# Fitting a minibinder to the mixed surface of DinB

This site on the bacterial damage-inducible protein DinB mixes chemistries that are awkward to satisfy together. Phenylalanine and leucine side chains lie among histidines and asparagines, with lysines and arginines nearby. A binder has to cover the greasy parts without stripping water from polar groups for which it offers no partner. Ours is an acidic, helical minibinder of 63 residues.

Target sequence: MKRILTPLLFFVAWLGLSSFQPDDSVANLVADWQRAKEFTQEYLEAMPEDGLDYKPTPEIRSFKEQMLHLANGNFNFSSAASGKENPYKGKNLEKMEEFNTKGAVTKVVLESYDFAIAALSGTSDADMNANIKLFGRDMSRGVAYAKAFEHQTHHRGQATIYIRMKGIKPPNEKLF

Starting binder: LDEAKISNLTPEQREKFEEFMERYEEILENGGDDDDIFMLMFEYFDDDNEDGGAIYDAFMSSL

This is the structural model for those sequences.
Amino acid sequence: MKRILTPLLFFVAWLGLSSFQPDDSVANLVADWQRAKEFTQEYLEAMPEDGLDYKPTPEIRSFKEQMLHLANGNFNFSSAASGKENPYKGKNLEKMEEFNTKGAVTKVVLESYDFAIAALSGTSDADMNANIKLFGRDMSRGVAYAKAFEHQTHHRGQATIYIRMKGIKPPNEKLF
Amino acid sequence: LDEAKISNLTPEQREKFEEFMERYEEILENGGDDDDIFMLMFEYFDDDNEDGGAIYDAFMSSL
Repeated sequence: MKRILTPLLFFVAWLGLSSFQPDDSVANLVADWQRAKEFTQEYLEAMPEDGLDYKPTPEIRSFKEQMLHLANGNFNFSSAASGKENPYKGKNLEKMEEFNTKGAVTKVVLESYDFAIAALSGTSDADMNANIKLFGRDMSRGVAYAKAFEHQTHHRGQATIYIRMKGIKPPNEKLF
Repeated sequence: LDEAKISNLTPEQREKFEEFMERYEEILENGGDDDDIFMLMFEYFDDDNEDGGAIYDAFMSSL
């Protein structure tokens, strides 16, 4: 009698552990970030070189500054989430003179997505649930990655308006 | 203002704190938002920076 129940309990426990494999969760987030990179690349391709310095009003960021701000967010939040060293730690990309062409802006923006993707891809189940501090606020690594994704989504959405105001149809939405 | 947290800064940390506060006030004067402030905080208060924690505590105590 006890020998039959013991194998069943181990089988149920094994199935339960398999059902919570975090690699599927990380893989889905990586896919979302890869799609977001492609989407942002299309925005950068759609804006002509003479649109980089375009400001809808004098008080707000230019298109270039908006994209560099987005890139700073990707580097900063993903570094905080992962503990990986940010290659632009302590830098404001918007103020760096080397980012003054479409090619240079595109390169660093896509690099920021590659950094976030690499950091996320290297994160295990246990690490996603690990506690981190961000400016005195406790959160899981997974929440920190979600904030990184929300931030770049927000600023890419703003870039749509810049492209429309230049008389250009923005890229198609990439929900999937 | 918690003067104990500010008085605990090293000379280097105090210089960075004063630089941060000047730029923080500039952001506010120019109509910047919380997103601008977050990016400034990353510039000065990165968790990997041993100075950042002390400067962050001084900043929060000044609010």

The structures are computer models, and every effect on binding is predicted from them rather than measured. Each mutant is made from the best design so far, called the reference, and compared with it. All mutations are in the binder.

## 1. F42Y

Phe42, in the binder's third helix, rests against target Asn76, Phe77, Leu134 and Phe135, and F42Y adds a hydroxyl to its ring. By the model's reckoning, this mutant is a far weaker binder than the starting design. No reliable bound arrangement emerges, so we can only infer that a polar tip is costly in this largely nonpolar patch.

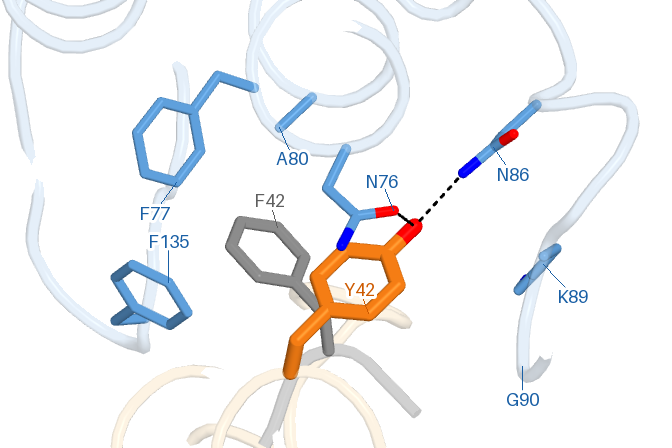
F42Y, with the old side chain in gray, the new one in orange, and target residues including Asn76, Phe77 and Phe135 in blue. Dashes in these pictures mark polar contacts in a single prediction; a bond that most other predictions lack is treated as absent in the text.

## 2. Y56K

Tyr56, in the fourth helix, lies against target Phe135 and hydrogen-bonds to its backbone. According to the structural model, Y56K leaves binding essentially unaffected. The lysine finds no lasting partner on the target, which suggests that the tyrosine's contacts, convincing as they look, contribute little overall. The reference keeps Tyr56.

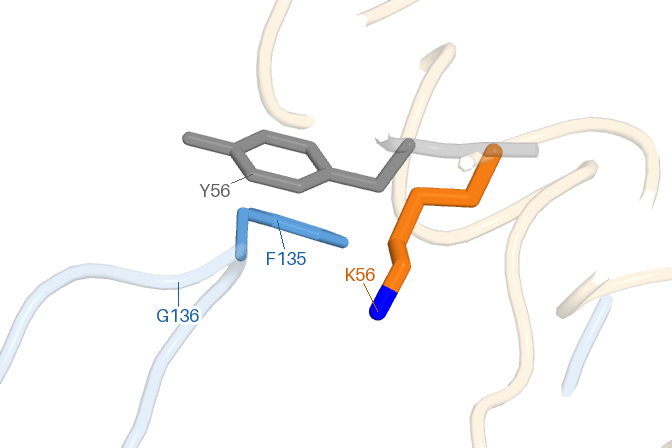
Y56K beside target Phe135 and Gly136.

## 3. D46P

Asp46 sits in the loop after the third helix, touching target Lys89, and D46P replaces it with proline. The mutant complex is predicted to bind more tightly than the reference. Pro46 keeps the Lys89 contact and also meets target Gly90. The aspartate has no salt bridge to lose, and proline may steady the binder's loop while laying its ring against the target's. D46P is carried forward.

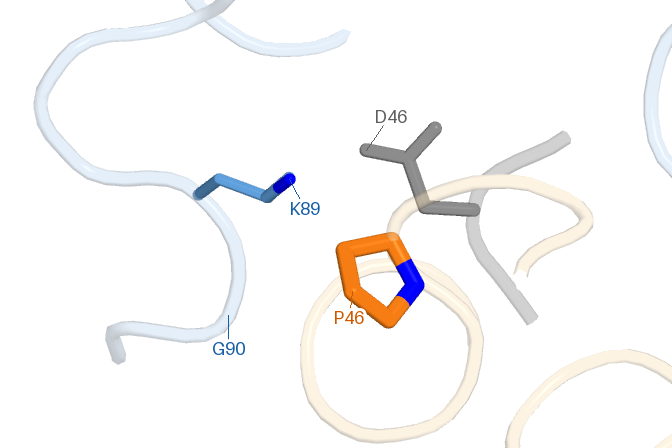
D46P beside target Lys89 and Gly90.

## 4. M39V

Met39 extends from the third helix across target His69, Asn72, Gly73 and Phe77. Computed against the reference, M39V comes out negative for binding. Val39 touches target Asn92 instead, and the binder shifts. Its Asp33 and Asp35 gain salt bridges to target Arg61 and its Arg23 leaves the like charge of target Lys95, but Asp35 loses its hydrogen bond to target His151. Short, branched valine probably cannot fill methionine's place, and better charge pairing does not appear to compensate.

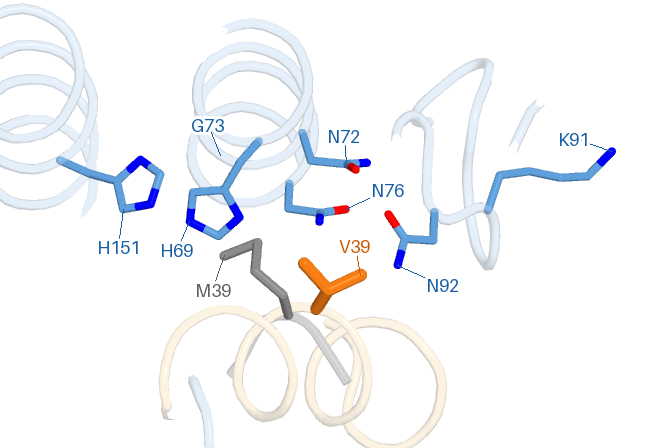
M39V among target residues including His69, Asn72, Gly73 and Asn92.

## 5. F42L

F42L puts a smaller, aliphatic side chain where the ring meets target Asn76, Phe77, Leu134 and Phe135. The predicted outcome is a steep decline in binding, and the model cannot place the binder with confidence. Hydrophobicity alone seems insufficient here, with the ring's size and flat face likely to matter too.

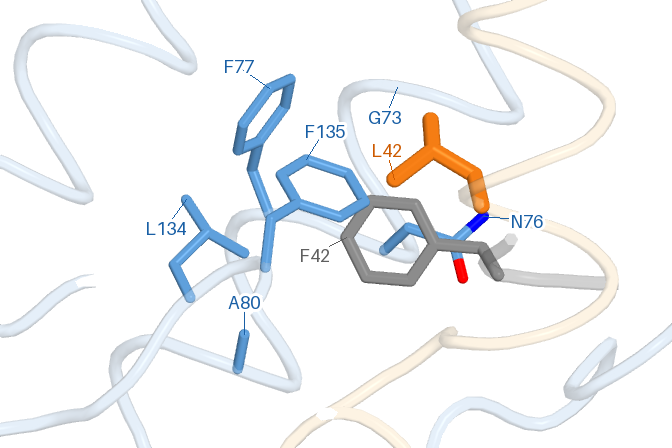
F42L among target residues including Asn76, Phe77, Leu134 and Phe135.

## 6. F42H

F42H offers that same patch around target Phe77 and Phe135 an imidazole in place of a phenyl ring. Swapping it in is expected to leave a much weaker binder. Again there is no dependable complex to inspect. Histidine is flat and aromatic, but it is smaller, and its nitrogens presumably make it harder to bury.

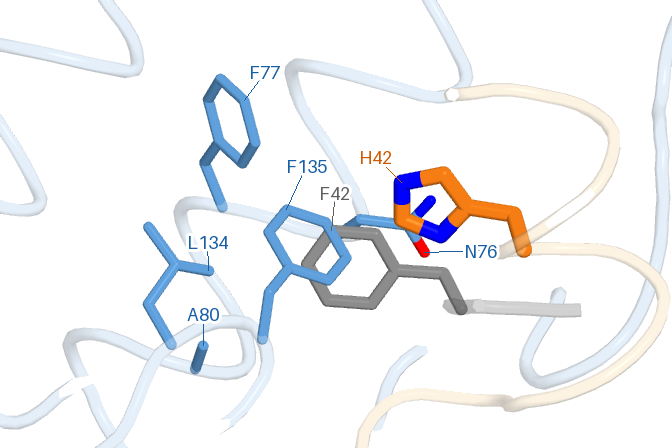
F42H with target Asn76, Phe77, Ala80, Leu134 and Phe135.

## 7. F42Y with Pro46

F42Y is now made in the reference carrying Pro46, where Phe42 still contacts target Asn76, Phe77, Leu134 and Phe135. The model reckons this mutant a weaker binder than the reference. This time it does settle on the target: Tyr42 keeps the other contacts but loses Leu134, and binder Phe45 comes away from target Phe135. Making room for the hydroxyl apparently disturbs the surrounding packing, so Phe42 stays.

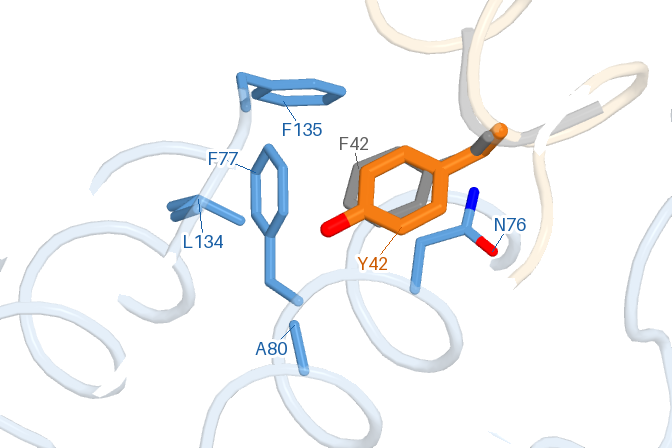
F42Y in the Pro46 design, with target Asn76, Phe77, Ala80, Leu134 and Phe135.

## 8. G53D

Gly53 lies in the fourth helix and has no persistent contact with the target. According to the model, G53D increases binding. Asp53 does not engage the target either, but the backbone of binder Asp47 gains a hydrogen bond to target Lys89. The effect is probably indirect: replacing flexible glycine may firm up the helix and help position the preceding loop. G53D joins the reference.

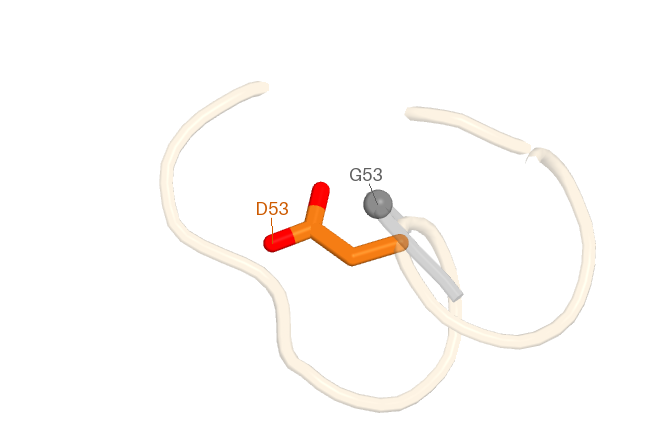
G53D, with no target residue near enough to be drawn.

## 9. F42D

In this reference, Phe42 touches target Ala80 as well as Asn76, Phe77, Leu134 and Phe135. With F42D, the complex is predicted to bind far less tightly, and its geometry becomes uncertain. Aspartate removes the ring and brings a charge to a mostly hydrophobic surface, and both changes are likely to be expensive.

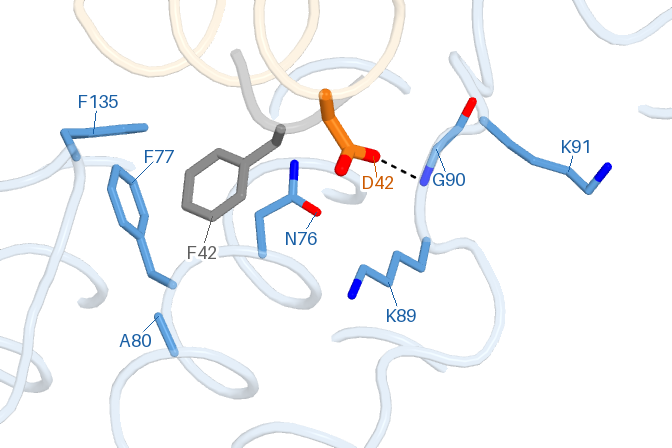
F42D among target residues including Asn76, Phe77, Ala80 and Phe135.

## 10. D48E

Loop residue Asp48 only grazes target Lys89, and D48E lengthens it by a methylene while keeping the charge. The computed effect on binding is negative. Glu48 holds no regular contact with the target, and binder Phe38 loses touch with target Leu134. Perhaps the shorter aspartate supports a loop shape that seats the third helix, though the contacts do not establish this.

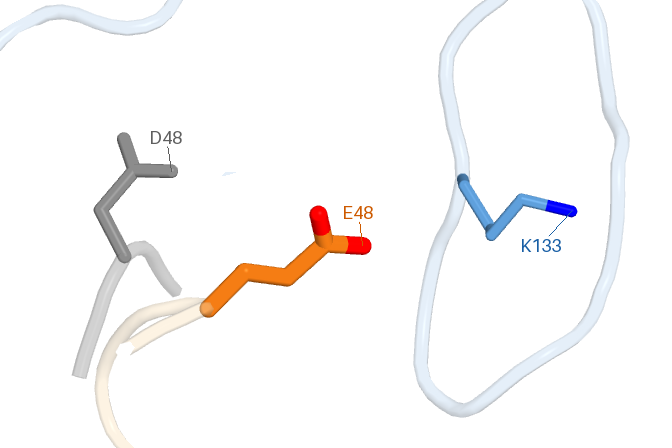
D48E near target Lys133, with the old binder laid onto the new pose.

## 11. D47Y

D47Y places a large aromatic side chain on the loop residue whose backbone hydrogen-bonds to target Lys89. The modelled result is a large decline in binding. Tyr47 reaches target Ala80, but the backbone bond is gone, and binder Phe38 and Phe45 part from target Leu134 and Phe135, respectively. The loop seems to rearrange around the tyrosine, giving up more than it gains. Asp47 is retained.

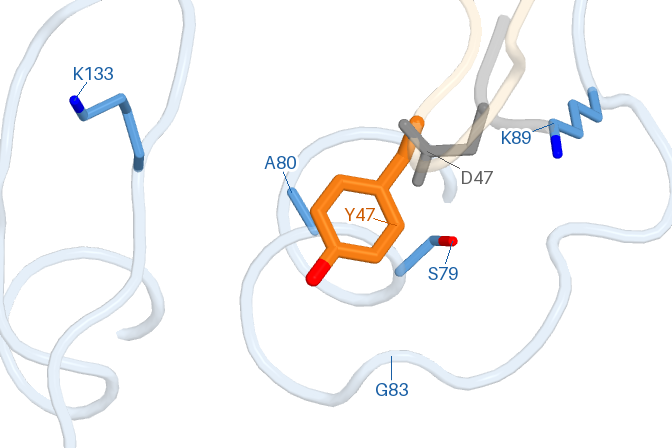
D47Y among target residues including Ser79, Ala80 and Lys89.

## 12. F42T

F42T sets a small, branched alcohol where Phe42 spans the target from Asn76, Phe77 and Ala80 to Leu134 and Phe135. The swap is expected to make a far weaker binder. The model finds no convincing placement, plausibly because threonine is too short to bridge that surface and is also a poorer helix former.

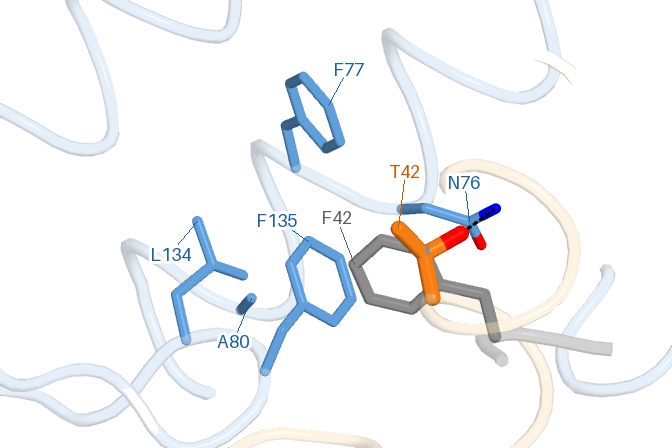
F42T with target Asn76, Phe77, Ala80, Leu134 and Phe135.

## 13. D36A

Asp36, early in the third helix, forms a salt bridge with target Arg61, and D36A trims it to a methyl group. By the model's estimate, the mutant is a stronger binder than the reference. Ala36 makes no sustained contact with the target, so the contacts do not explain the gain. Alanine may favor the helix or ease repulsion within the binder's run of aspartates from 33 to 36. D36A is carried forward.

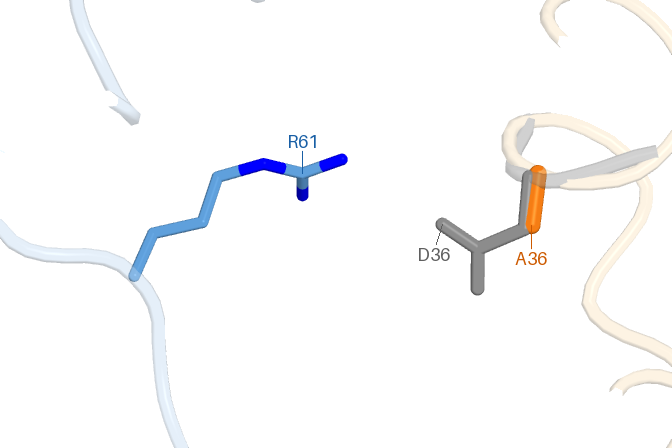
D36A beside target Arg61.

## 14. M41F

Met41, in the third helix, leans on target Phe135. In the structural model, M41F leaves binding about where it is. Phe41 touches the same residue, so either hydrophobic side chain appears adequate, with no evident reward for a ring. The reference keeps Met41.

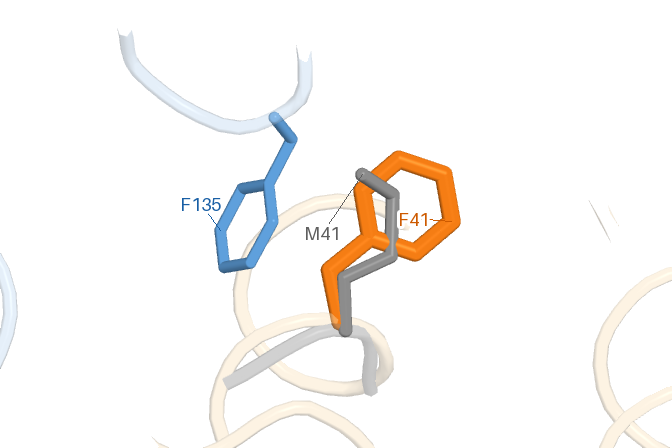
M41F beside target Phe135.

## 15. F45L

Phe45, just beyond the third helix, also lies against target Phe135. The complex carrying F45L is predicted to bind less tightly than the reference. Leu45 only brushes Phe135, which suggests that the reach and breadth of the ring are needed to maintain this contact from the loop.

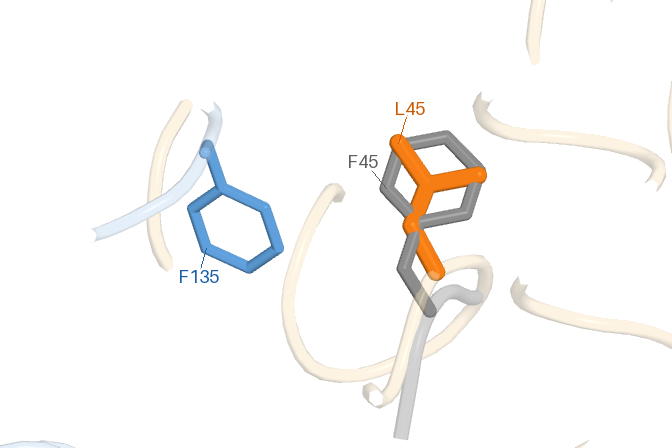
F45L beside target Phe135, with the old binder laid onto the new pose.

## 16. E43M

Glu43, in the third helix, makes only glancing contact with target Gly90 and Asn92. E43M substitutes an uncharged side chain of similar length. Against the reference, the computed outcome is strongly negative for binding, with no trustworthy bound structure. Such light contacts do not account for so large a loss, though the negative charge may matter near target Lys95.

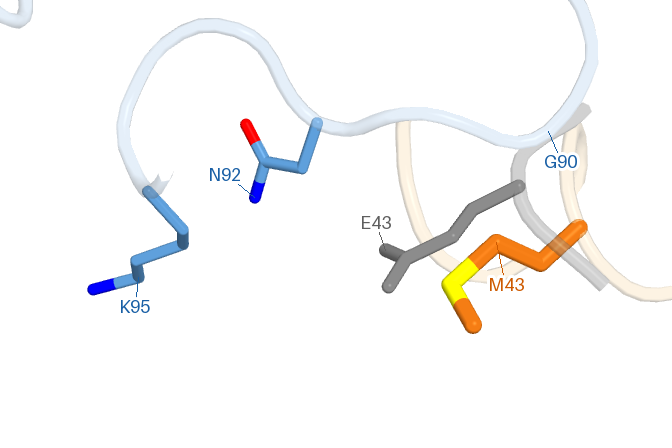
E43M with target Gly90, Asn92 and Lys95.

## 17. E43Y

E43Y replaces the same glutamate, at the edge of target Gly90 and Asn92, with a bulky ring that can still hydrogen-bond. The prediction is a sharp decline in binding, and the binder's position is again unresolved. Tyrosine and methionine differ in shape but both lack the carboxylate, consistent with a need for a charged, well-solvated group here.

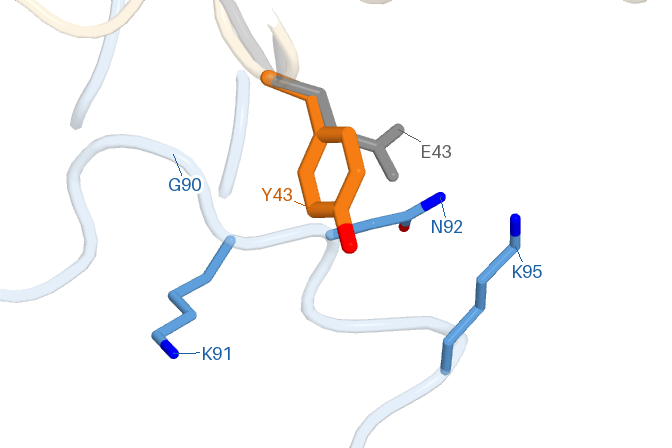
E43Y laid onto the reference pose, with target Gly90, Lys91, Asn92 and Lys95.

## 18. Y24K

Tyr24 belongs to the second helix and has no stable contact with the target. Swapping in lysine, Y24K, is expected to leave a much weaker binder, and no well-defined complex results. With no direct contact lost, the cause may lie in the binder's own fold, where the tyrosine could help hold the helices together.

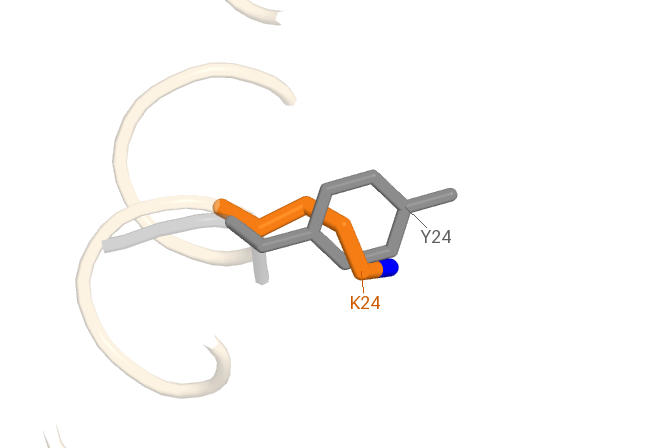
Y24K laid onto the reference pose, with no target residue near enough to be drawn.

## 19. R23D

Arg23, also in the second helix, puts a positive charge close to target Lys95, and R23D reverses it. The model rates the mutant about as good a binder as the reference. Asp23 finds no consistent target partner, although the like-charge pairing disappears and binder Glu43 gains a salt bridge to Lys95. Water may screen these charges enough that the exchange matters little. Arg23 stays.

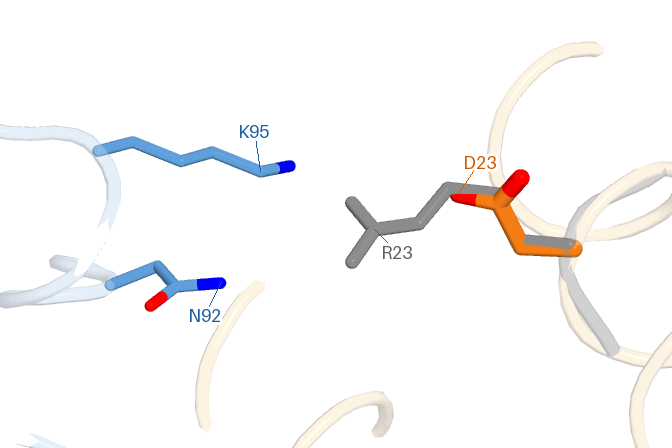
R23D with target Asn92 and Lys95.

## What DinB asks of a binder

The best design of the series combines D36A, D46P and G53D. It is predicted to bind far better than the start, and its interface is modelled with confidence.

Final sequence: LDEAKISNLTPEQREKFEEFMERYEEILENGGDDDAIFMLMFEYFPDDNEDGDAIYDAFMSSL

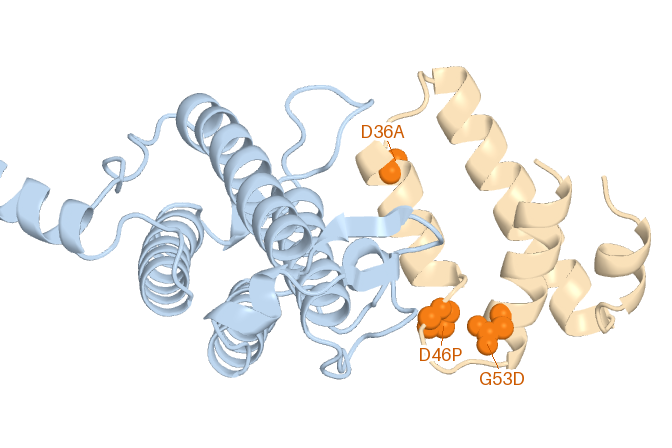
The final complex, with the target in pale blue, the binder in pale orange, and the changed side chains Ala36, Pro46 and Asp53 as orange spheres.

The predictions favor a hydrophobic face on the binder's third helix, centered on Phe42 against target Asn76, Phe77, Ala80, Leu134 and Phe135. Every replacement tried there fares worse, whether aliphatic, polar, charged or another aromatic. They also favor long, flexible Met39 over valine, and Phe45 over leucine. Position 41 accepts either methionine or phenylalanine, and Tyr56 can give way to lysine. Binder Phe38 adds to the hydrophobic packing and Asp35 hydrogen-bonds to target His69, His151 and His155, but neither is tested by mutation.

Around that face, the predictions favor residues that plausibly steady the binder's shape: Ala36, Asp53, and Pro46 against target Lys89 and Gly90. They argue against enlarging loop residues Asp47 and Asp48, making Glu43 hydrophobic, or putting lysine in place of Tyr24, although these side chains touch the target little or not at all. Nor do they reward every charge pair, since the salt bridge to target Arg61 is dispensable and the mutant that gains one to target Lys95 does no better.